# Fitting a minibinder to a protein-arginine-phosphatase

How can one small protein satisfy a surface where charges, hydroxyl groups and greasy side chains lie close together? Covering the greasy parts sheds water, but burying a polar group without a partner carries a cost. This is the problem posed by a site on protein-arginine-phosphatase from Vallitalea, spread over helices and loops, and the binder facing it has 71 residues.

The target sequence, possibly one domain of the protein: MKKIIFVCTGNTCRSPMAEALAYKSFIDNNIDIKVMSRGILVTFPSPASEYVVEVVEKDYPEIVKHTATIFTEDEVDDGTLVLTMTDRHKDYLHMKYPRIKKHVITLKEYLGDIGDITDPYGNSKDVYVKCAEDINLLISKLVFKIKDMEELS

The starting binder: DKEKFFTLFDFTELFNFIEFTLKDAKKSGQAKEFAKKMLKALDELEDEFGEDAFDNDGFDEIIDALKEELK

Here is the predicted structure of the unmutated complex.
Amino acid sequence: MKKIIFVCTGNTCRSPMAEALAYKSFIDNNIDIKVMSRGILVTFPSPASEYVVEVVEKDYPEIVKHTATIFTEDEVDDGTLVLTMTDRHKDYLHMKYPRIKKHVITLKEYLGDIGDITDPYGNSKDVYVKCAEDINLLISKLVFKIKDMEELS
Amino acid sequence: DKEKFFTLFDFTELFNFIEFTLKDAKKSGQAKEFAKKMLKALDELEDEFGEDAFDNDGFDEIIDALKEELK
Repeated sequence: MKKIIFVCTGNTCRSPMAEALAYKSFIDNNIDIKVMSRGILVTFPSPASEYVVEVVEKDYPEIVKHTATIFTEDEVDDGTLVLTMTDRHKDYLHMKYPRIKKHVITLKEYLGDIGDITDPYGNSKDVYVKCAEDINLLISKLVFKIKDMEELS
Repeated sequence: DKEKFFTLFDFTELFNFIEFTLKDAKKSGQAKEFAKKMLKALDELEDEFGEDAFDNDGFDEIIDALKEELK
């Protein structure tokens, strides 16, 4: 595995948050996997949400330069894992890009969990902080799973 | 086959995404540009997956709000 792409709808809230949290965690754990994020319905290069920036900027300064970027299947090669925030995102990508179906799974499903990562938009900063905490727990599980795969190789 | 999977987006999530992006585009005077591109993207999704892909009454409200920006 060489690359992880986190995907949500607009690439302004959940997926750039997941990118930032995974970047920090992978550096801290000496994991050499590239992380990025994309959106399935992006028509305007919006910045990340202000509350996302406030939550992750200290550990991921590049978030201030983030612009929403559409997902395309040509970014997916044999070393790419696509981790969606929700089942609907996964189902959309499976329907739209059947050739990459085996590369696409929800973040929770990949880690043996069930459910979606809820969109914090329209809520207080505390909801964004809780979203970040929930994603961080999942990223910790992801690190553990990656470390196990590296030990078996 | 399309009809088995015709709810591509949660209505609240789609509305929130469009509201966020429209507010951002307005800050730089690009609301009309965004509305044109988003209407085109939604039309293309309808063509590909069918009108039932957006099975909720709120979809028309989203379309009308985007069209209002073009006036």

Nothing here is measured in a lab: every structure and outcome is a computer prediction. Each candidate is built from, and compared with, the best design so far, called the reference. Target residues are always marked as such; all others belong to the binder.

## 1. K37A

Would you expect K37A to destabilise the complex? Yes, it is predicted to. Position 37, in helix 2, touches target T43 as either lysine or alanine. However, M38 loses target T43, F5 loses target M95, and the backbone hydrogen bond to target R88 shifts from T7 to F6. The cost may lie in these wider adjustments. The starting design remains the reference.

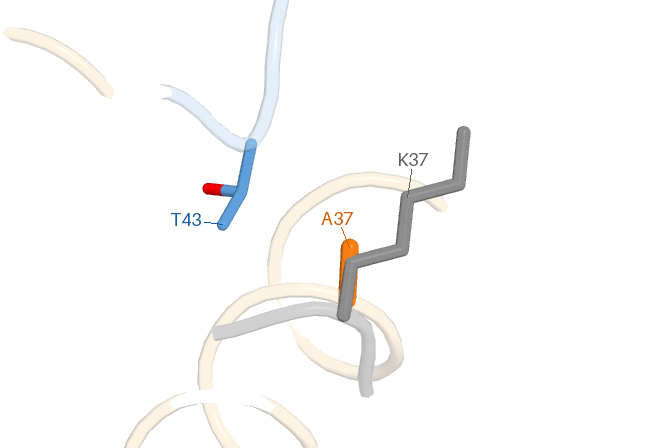
K37A beside target T43, with the old side chain gray, the new one orange and target residues blue, as in every close-up. Only one of the repeated predictions is pictured each time, with dashes for its possible hydrogen bonds; the text goes by what most predictions agree on, which may be fewer bonds.

## 2. E3Y + F17V + K37A

In which direction does E3Y + F17V + K37A push predicted binding? Upward, and all three are carried forward. Loop position 3 has no steady target contact before or after. In helix 1, V17 keeps phenylalanine's contacts with target T9 and G10 but gives up target L41, while A37 only grazes target T43. F20 gains target S46, perhaps because a smaller residue at 17 lets the helix settle differently. Since K37A alone fares worse, the gain presumably needs one or both of its companions.

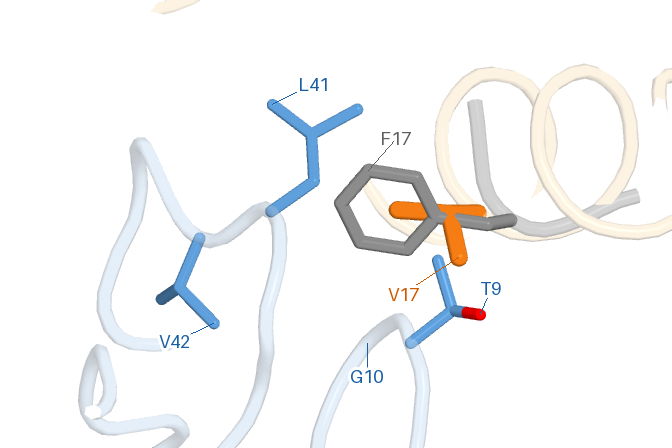
F17V with target T9, G10, L41 and V42.

## 3. F34N + L45F

Is F34N + L45F harmful or helpful to the modelled complex? Harmful, so the reference stays. In helix 2, N34 trades a ring contact with target F44 for a hydrogen bond to target T43. F45 presses against target L41 and Y92, which leucine only brushes. These gains may not repay uncovering part of target F44, though neither substitution is tested alone.

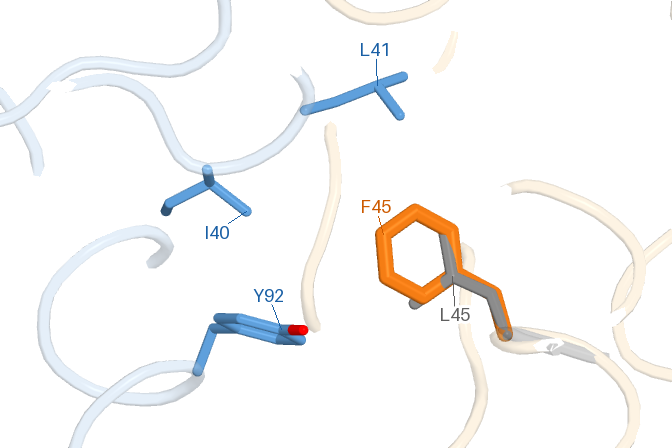
L45F with target I40, L41 and Y92.

## 4. T7F + F20M + M38R

Suppose you could order T7F + F20M + M38R: is it expected to bind better or worse than the reference? Far worse. Loop position 7 stays at the edge of target R88. In helix 1, M20 keeps target T12 and Y121 but loses target S46 and S49. In helix 2, R38 replaces methionine's nonpolar contact with target L41 by a hydrogen bond to its backbone, and also bonds to target T43. Losing a broad ring and placing a charge beside a greasy residue are both plausible costs.

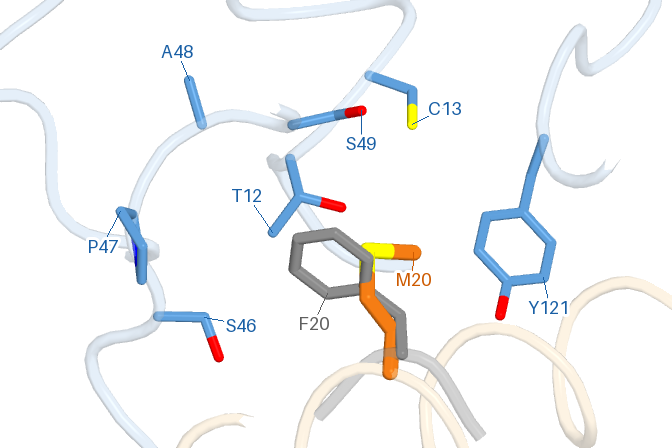
F20M with target T12, C13, S46, P47, A48, S49 and Y121.

## 5. F34K

What happens to predicted binding with F34K? It gets much weaker. Lysine still reaches target F44 from helix 2, but T21 and A25 both lose that ring. F34 therefore seems to organise a nonpolar cradle for target F44 that a flexible, charged chain cannot maintain. This reading also fits the decline of the candidate carrying F34N.

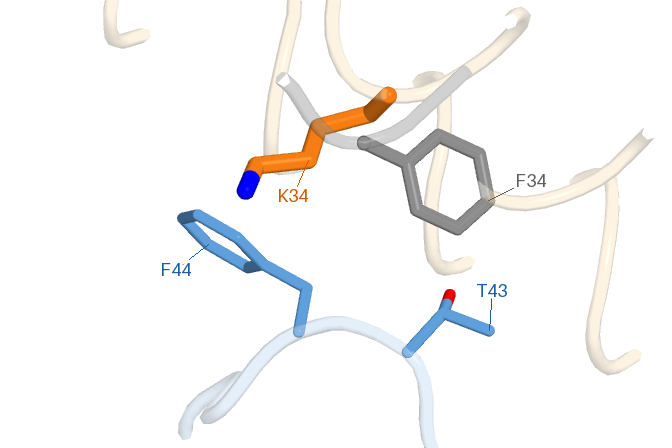
F34K with target T43 and F44.

## 6. L8I

Is L8I predicted to be better, worse or a tie? A tie, leaving the reference unchanged. This loop residue keeps target Y92 and M95 and lets go of target D91. Either branched hydrocarbon appears able to cover this part of the target's helix.

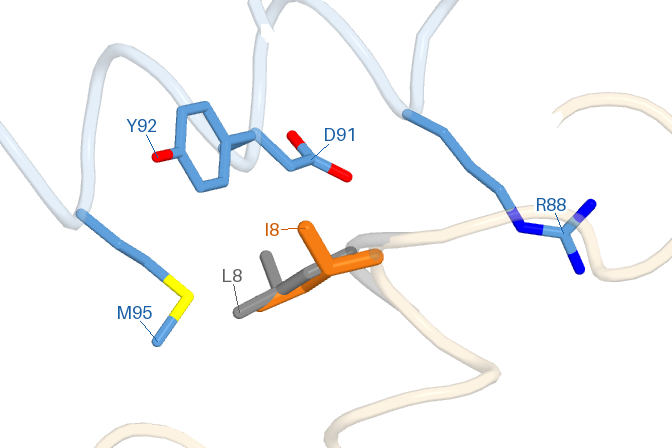
L8I with target R88, D91, Y92 and M95.

## 7. F20K + A25G + Q30G

Should F20K + A25G + Q30G destabilise the complex? Yes, severely, according to the prediction. K20 retains target T12, S49 and Y121 but loses target S46. The glycines, in helices 1 and 2, both drop their contact with target F44. Glycine also tends to loosen helices, so the damage could come from the fold, the thinner cover on target F44 or the missing ring at 20.

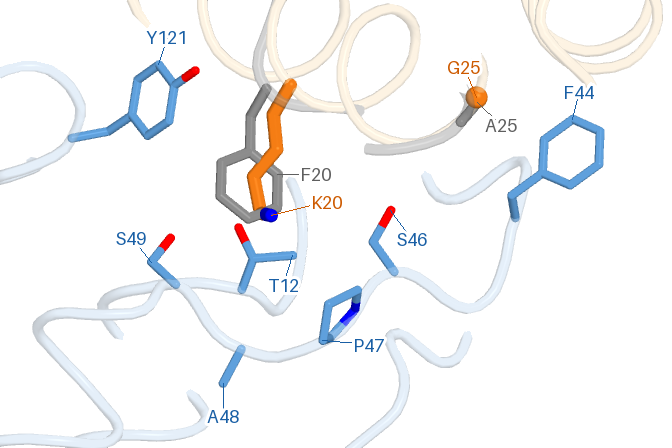
F20K and A25G with target T12, F44, S46, P47, A48, S49 and Y121.

## 8. F9Y + D10W

Which way does F9Y + D10W move computed binding? Hardly at all, and the reference stays. In the loop, residue 9 leaves target I40 and Y92 for target R88. W10 gives up aspartate's salt bridge to target R88 and lies against it and target H89 and Y92. F5 and F6 also reach target Y92, so new aromatic contacts may roughly balance what is lost.

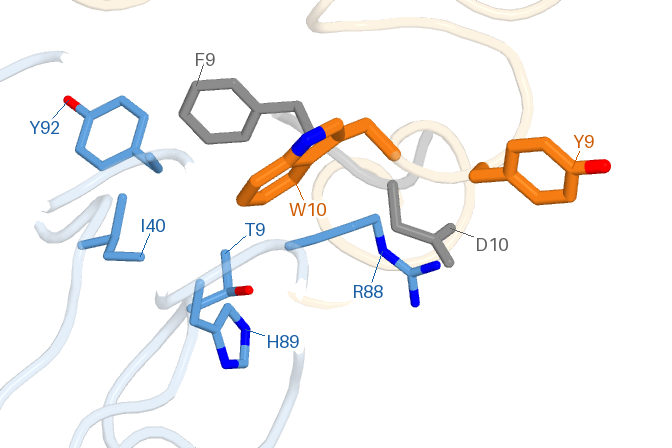
D10W and F9Y with target T9, I40, R88, H89 and Y92.

## 9. E19D

Does E19D harm or help the predicted complex? It helps, and joins the reference. Both acids rest against target Y121 from helix 1 and hydrogen-bond to it. Elsewhere, F49 regains target K96 and D24 loses target P47. The shorter aspartate may sacrifice less freedom to make the same bond, but the contacts alone do not explain the gain.

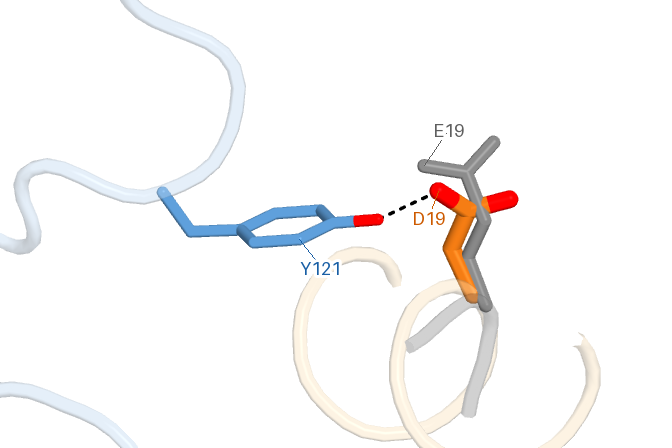
E19D beside target Y121.

## 10. N16I + E48K

If you ordered N16I + E48K, should you expect better or worse binding? Much worse. In helix 1, I16 still touches target D119 and Y121 but cannot make asparagine's hydrogen bond to target D119. In helix 2, E48K turns a salt bridge with target K96 into a meeting of two positive side chains. Each substitution removes a polar pairing, and either could dominate.

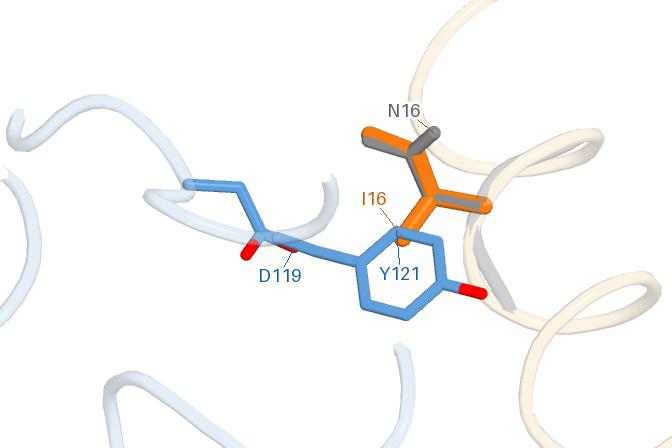
N16I with target D119 and Y121.

## 11. L14M + K23R + A37V

What becomes of modelled binding with L14M + K23R + A37V? It falls sharply. M14 in helix 1 and V37 in helix 2 make firmer contact with target L41 and T43, respectively, while position 23 still only skims target Y121. Further along helix 2, L45 loses target Y92 and F49 loses target K96. A closer fit in one place may pull another out of line.

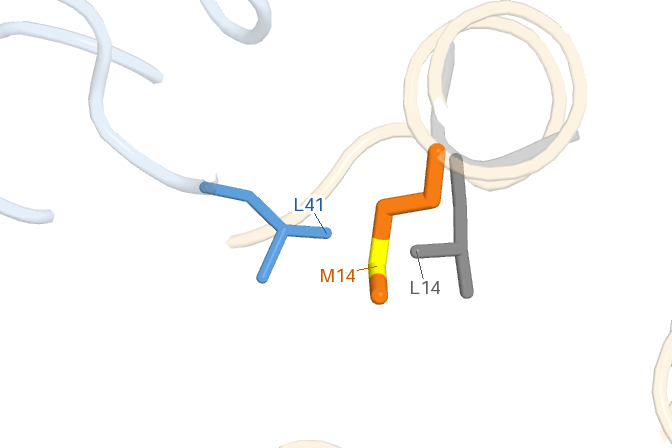
L14M beside target L41.

## 12. D10S + D24N

How would you tag the prediction for D10S + D24N: better, worse or tie? Better, and both enter the reference. In the loop, S10 gives up the salt bridge to target R88. In helix 1, N24 exchanges a hydrogen bond with target S46 for contact with target P47. E13 also loses its bond to target H89 and sits near the like charge of target D119. These contacts do not explain an improvement, although two neutral residues may be cheaper to strip of water than two acids.

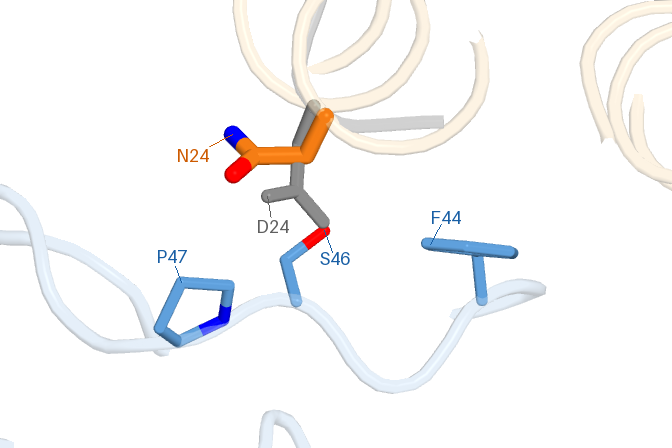
D24N with target F44, S46 and P47.

## 13. F9I + F20H

Would you expect F9I + F20H to unsettle the complex? Yes, a large loss of stability is predicted. In the loop, I9 keeps target I40 and Y92 but loses target T9 and L41. H20 adds a hydrogen bond to the backbone of target P47 and loses target S46. Methionine and lysine at 20 lose that serine too, suggesting that phenylalanine fills this space best, though each comes with other substitutions.

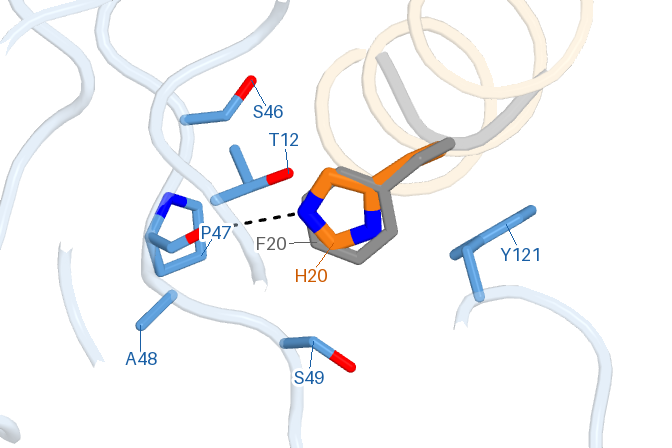
F20H with target T12, S46, P47, A48, S49 and Y121.

## 14. L14A

Where does L14A push predicted binding? Steeply downward. Leucine and alanine alike make only glancing contact with target L41, and E13 even recovers its bond to target H89, so the interface offers no explanation. L14 may instead support the binder's own fold from helix 1. A need for leucine's particular shape would also fit the poor result of the candidate containing L14M.

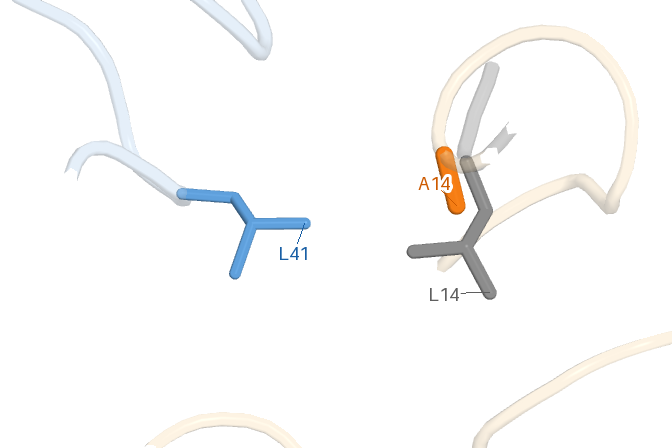
L14A beside target L41.

## 15. F9I

Is F9I alone harmful or helpful? Harmful, in the prediction. Isoleucine again misses target T9 and L41, while L45 loses target Y92 and F49 loses target K96. An aromatic ring probably spans this area better, consistent with the tie for F9Y + D10W. The drop is smaller than in candidate 13, implying that F20H adds a cost there.

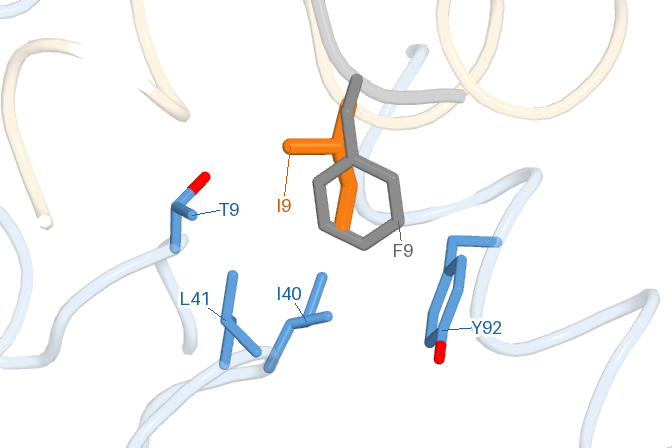
F9I with target T9, I40, L41 and Y92.

## 16. F9I + L14A + F20H

Weighing an order for F9I + L14A + F20H, would you predict better or worse binding? Far worse. I9 now holds only target Y92, A14 stays marginal to target L41, and H20 again swaps target S46 for the backbone of target P47. T7 loses its backbone bond to target R88. New hydrogen bonds, including T21 to target S46, apparently cannot make up for the lost hydrophobic bulk.

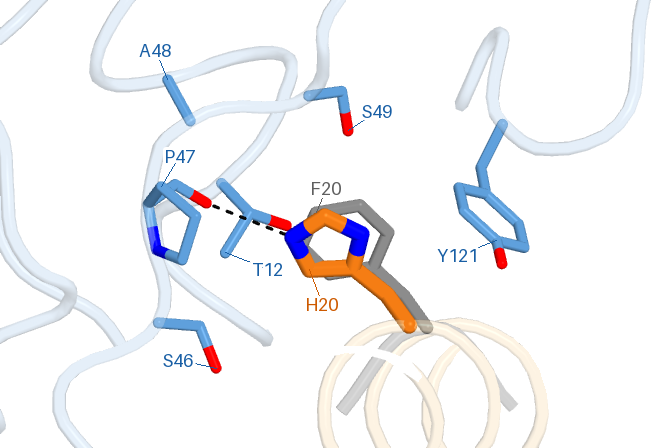
F20H in this combination, with target T12, S46, P47, A48, S49 and Y121.

## 17. F5Y + F49L

What happens to computed binding under F5Y + F49L? It weakens. Loop position 5 has no lasting target contact either way. In helix 2, L49 keeps target Y92 and M95 but falls short of target K96, and F9 loses target L41. Leucine's smaller surface is a plausible cause, though F5Y cannot be excluded.

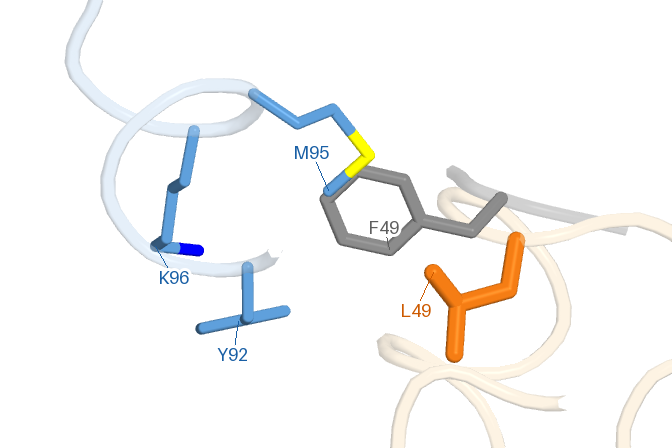
F49L with target Y92, M95 and K96.

## 18. T7Q

Better, worse or tie: what is predicted for T7Q? Worse, so the reference stands. The backbone hydrogen bond from position 7 to target R88 disappears, and F9 slips off target T9 and L41. Glutamine has the same backbone atoms, so threonine's branched side chain probably helps by shaping the loop.

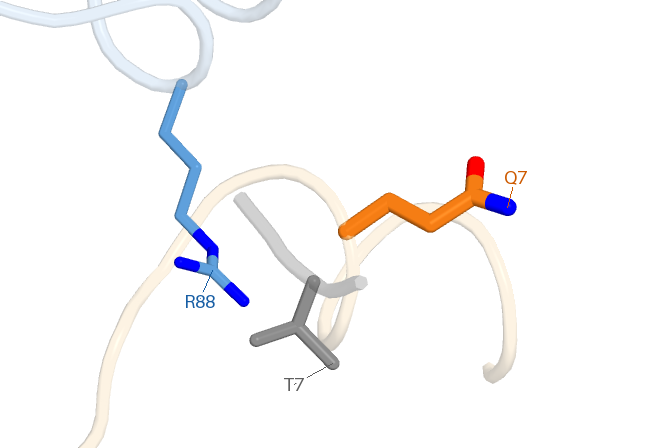
T7Q beside target R88.

## The best design and what the target asks for

Candidate 12 is the overall best, carrying E3Y + D10S + F17V + E19D + D24N + K37A. It is predicted to bind far better than the start, with a confidently modelled interface.

Its sequence: DKYKFFTLFSFTELFNVIDFTLKNAKKSGQAKEFAKAMLKALDELEDEFGEDAFDNDGFDEIIDALKEELK

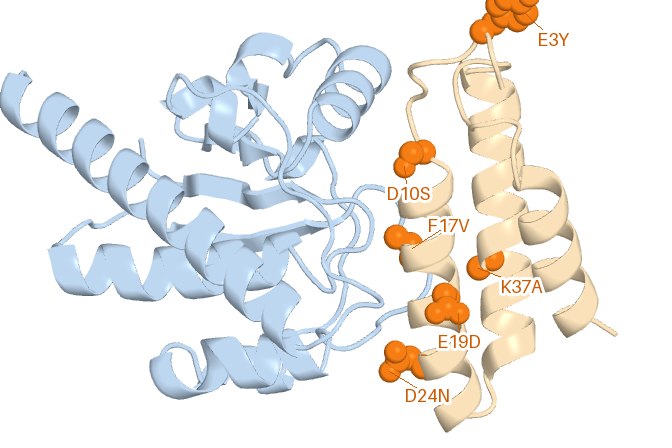
The final complex, with the target pale blue, the binder pale orange and side chains that differ from the start as orange spheres.

The predictions favor well-fitted hydrophobic side chains. Single substitutions support F34 against target F44, F9 across target T9, I40, L41 and Y92, and L14, probably for the fold. Combined substitutions suggest keeping F20 between target T12, S46, S49 and Y121, and F49 against target Y92, M95 and K96. Position 8 accepts leucine or isoleucine, and valine is enough at 17 in the combination tested.

Among polar residues, they favor T7 for its backbone bond to target R88 and the short acid D19 beside target Y121. N16 with target D119 and E48 with target K96 look worth keeping, as does the neutral pair S10 and N24. E13 retains its salt bridge to target R14, but is never itself substituted.

The predictions argue against trimming L14 or F9, replacing F34 or F20 with polar or charged residues, and, less directly, putting glycines around target F44. They also warn against valuing a hydrogen bond for its own sake: many candidates gain one and still fare worse.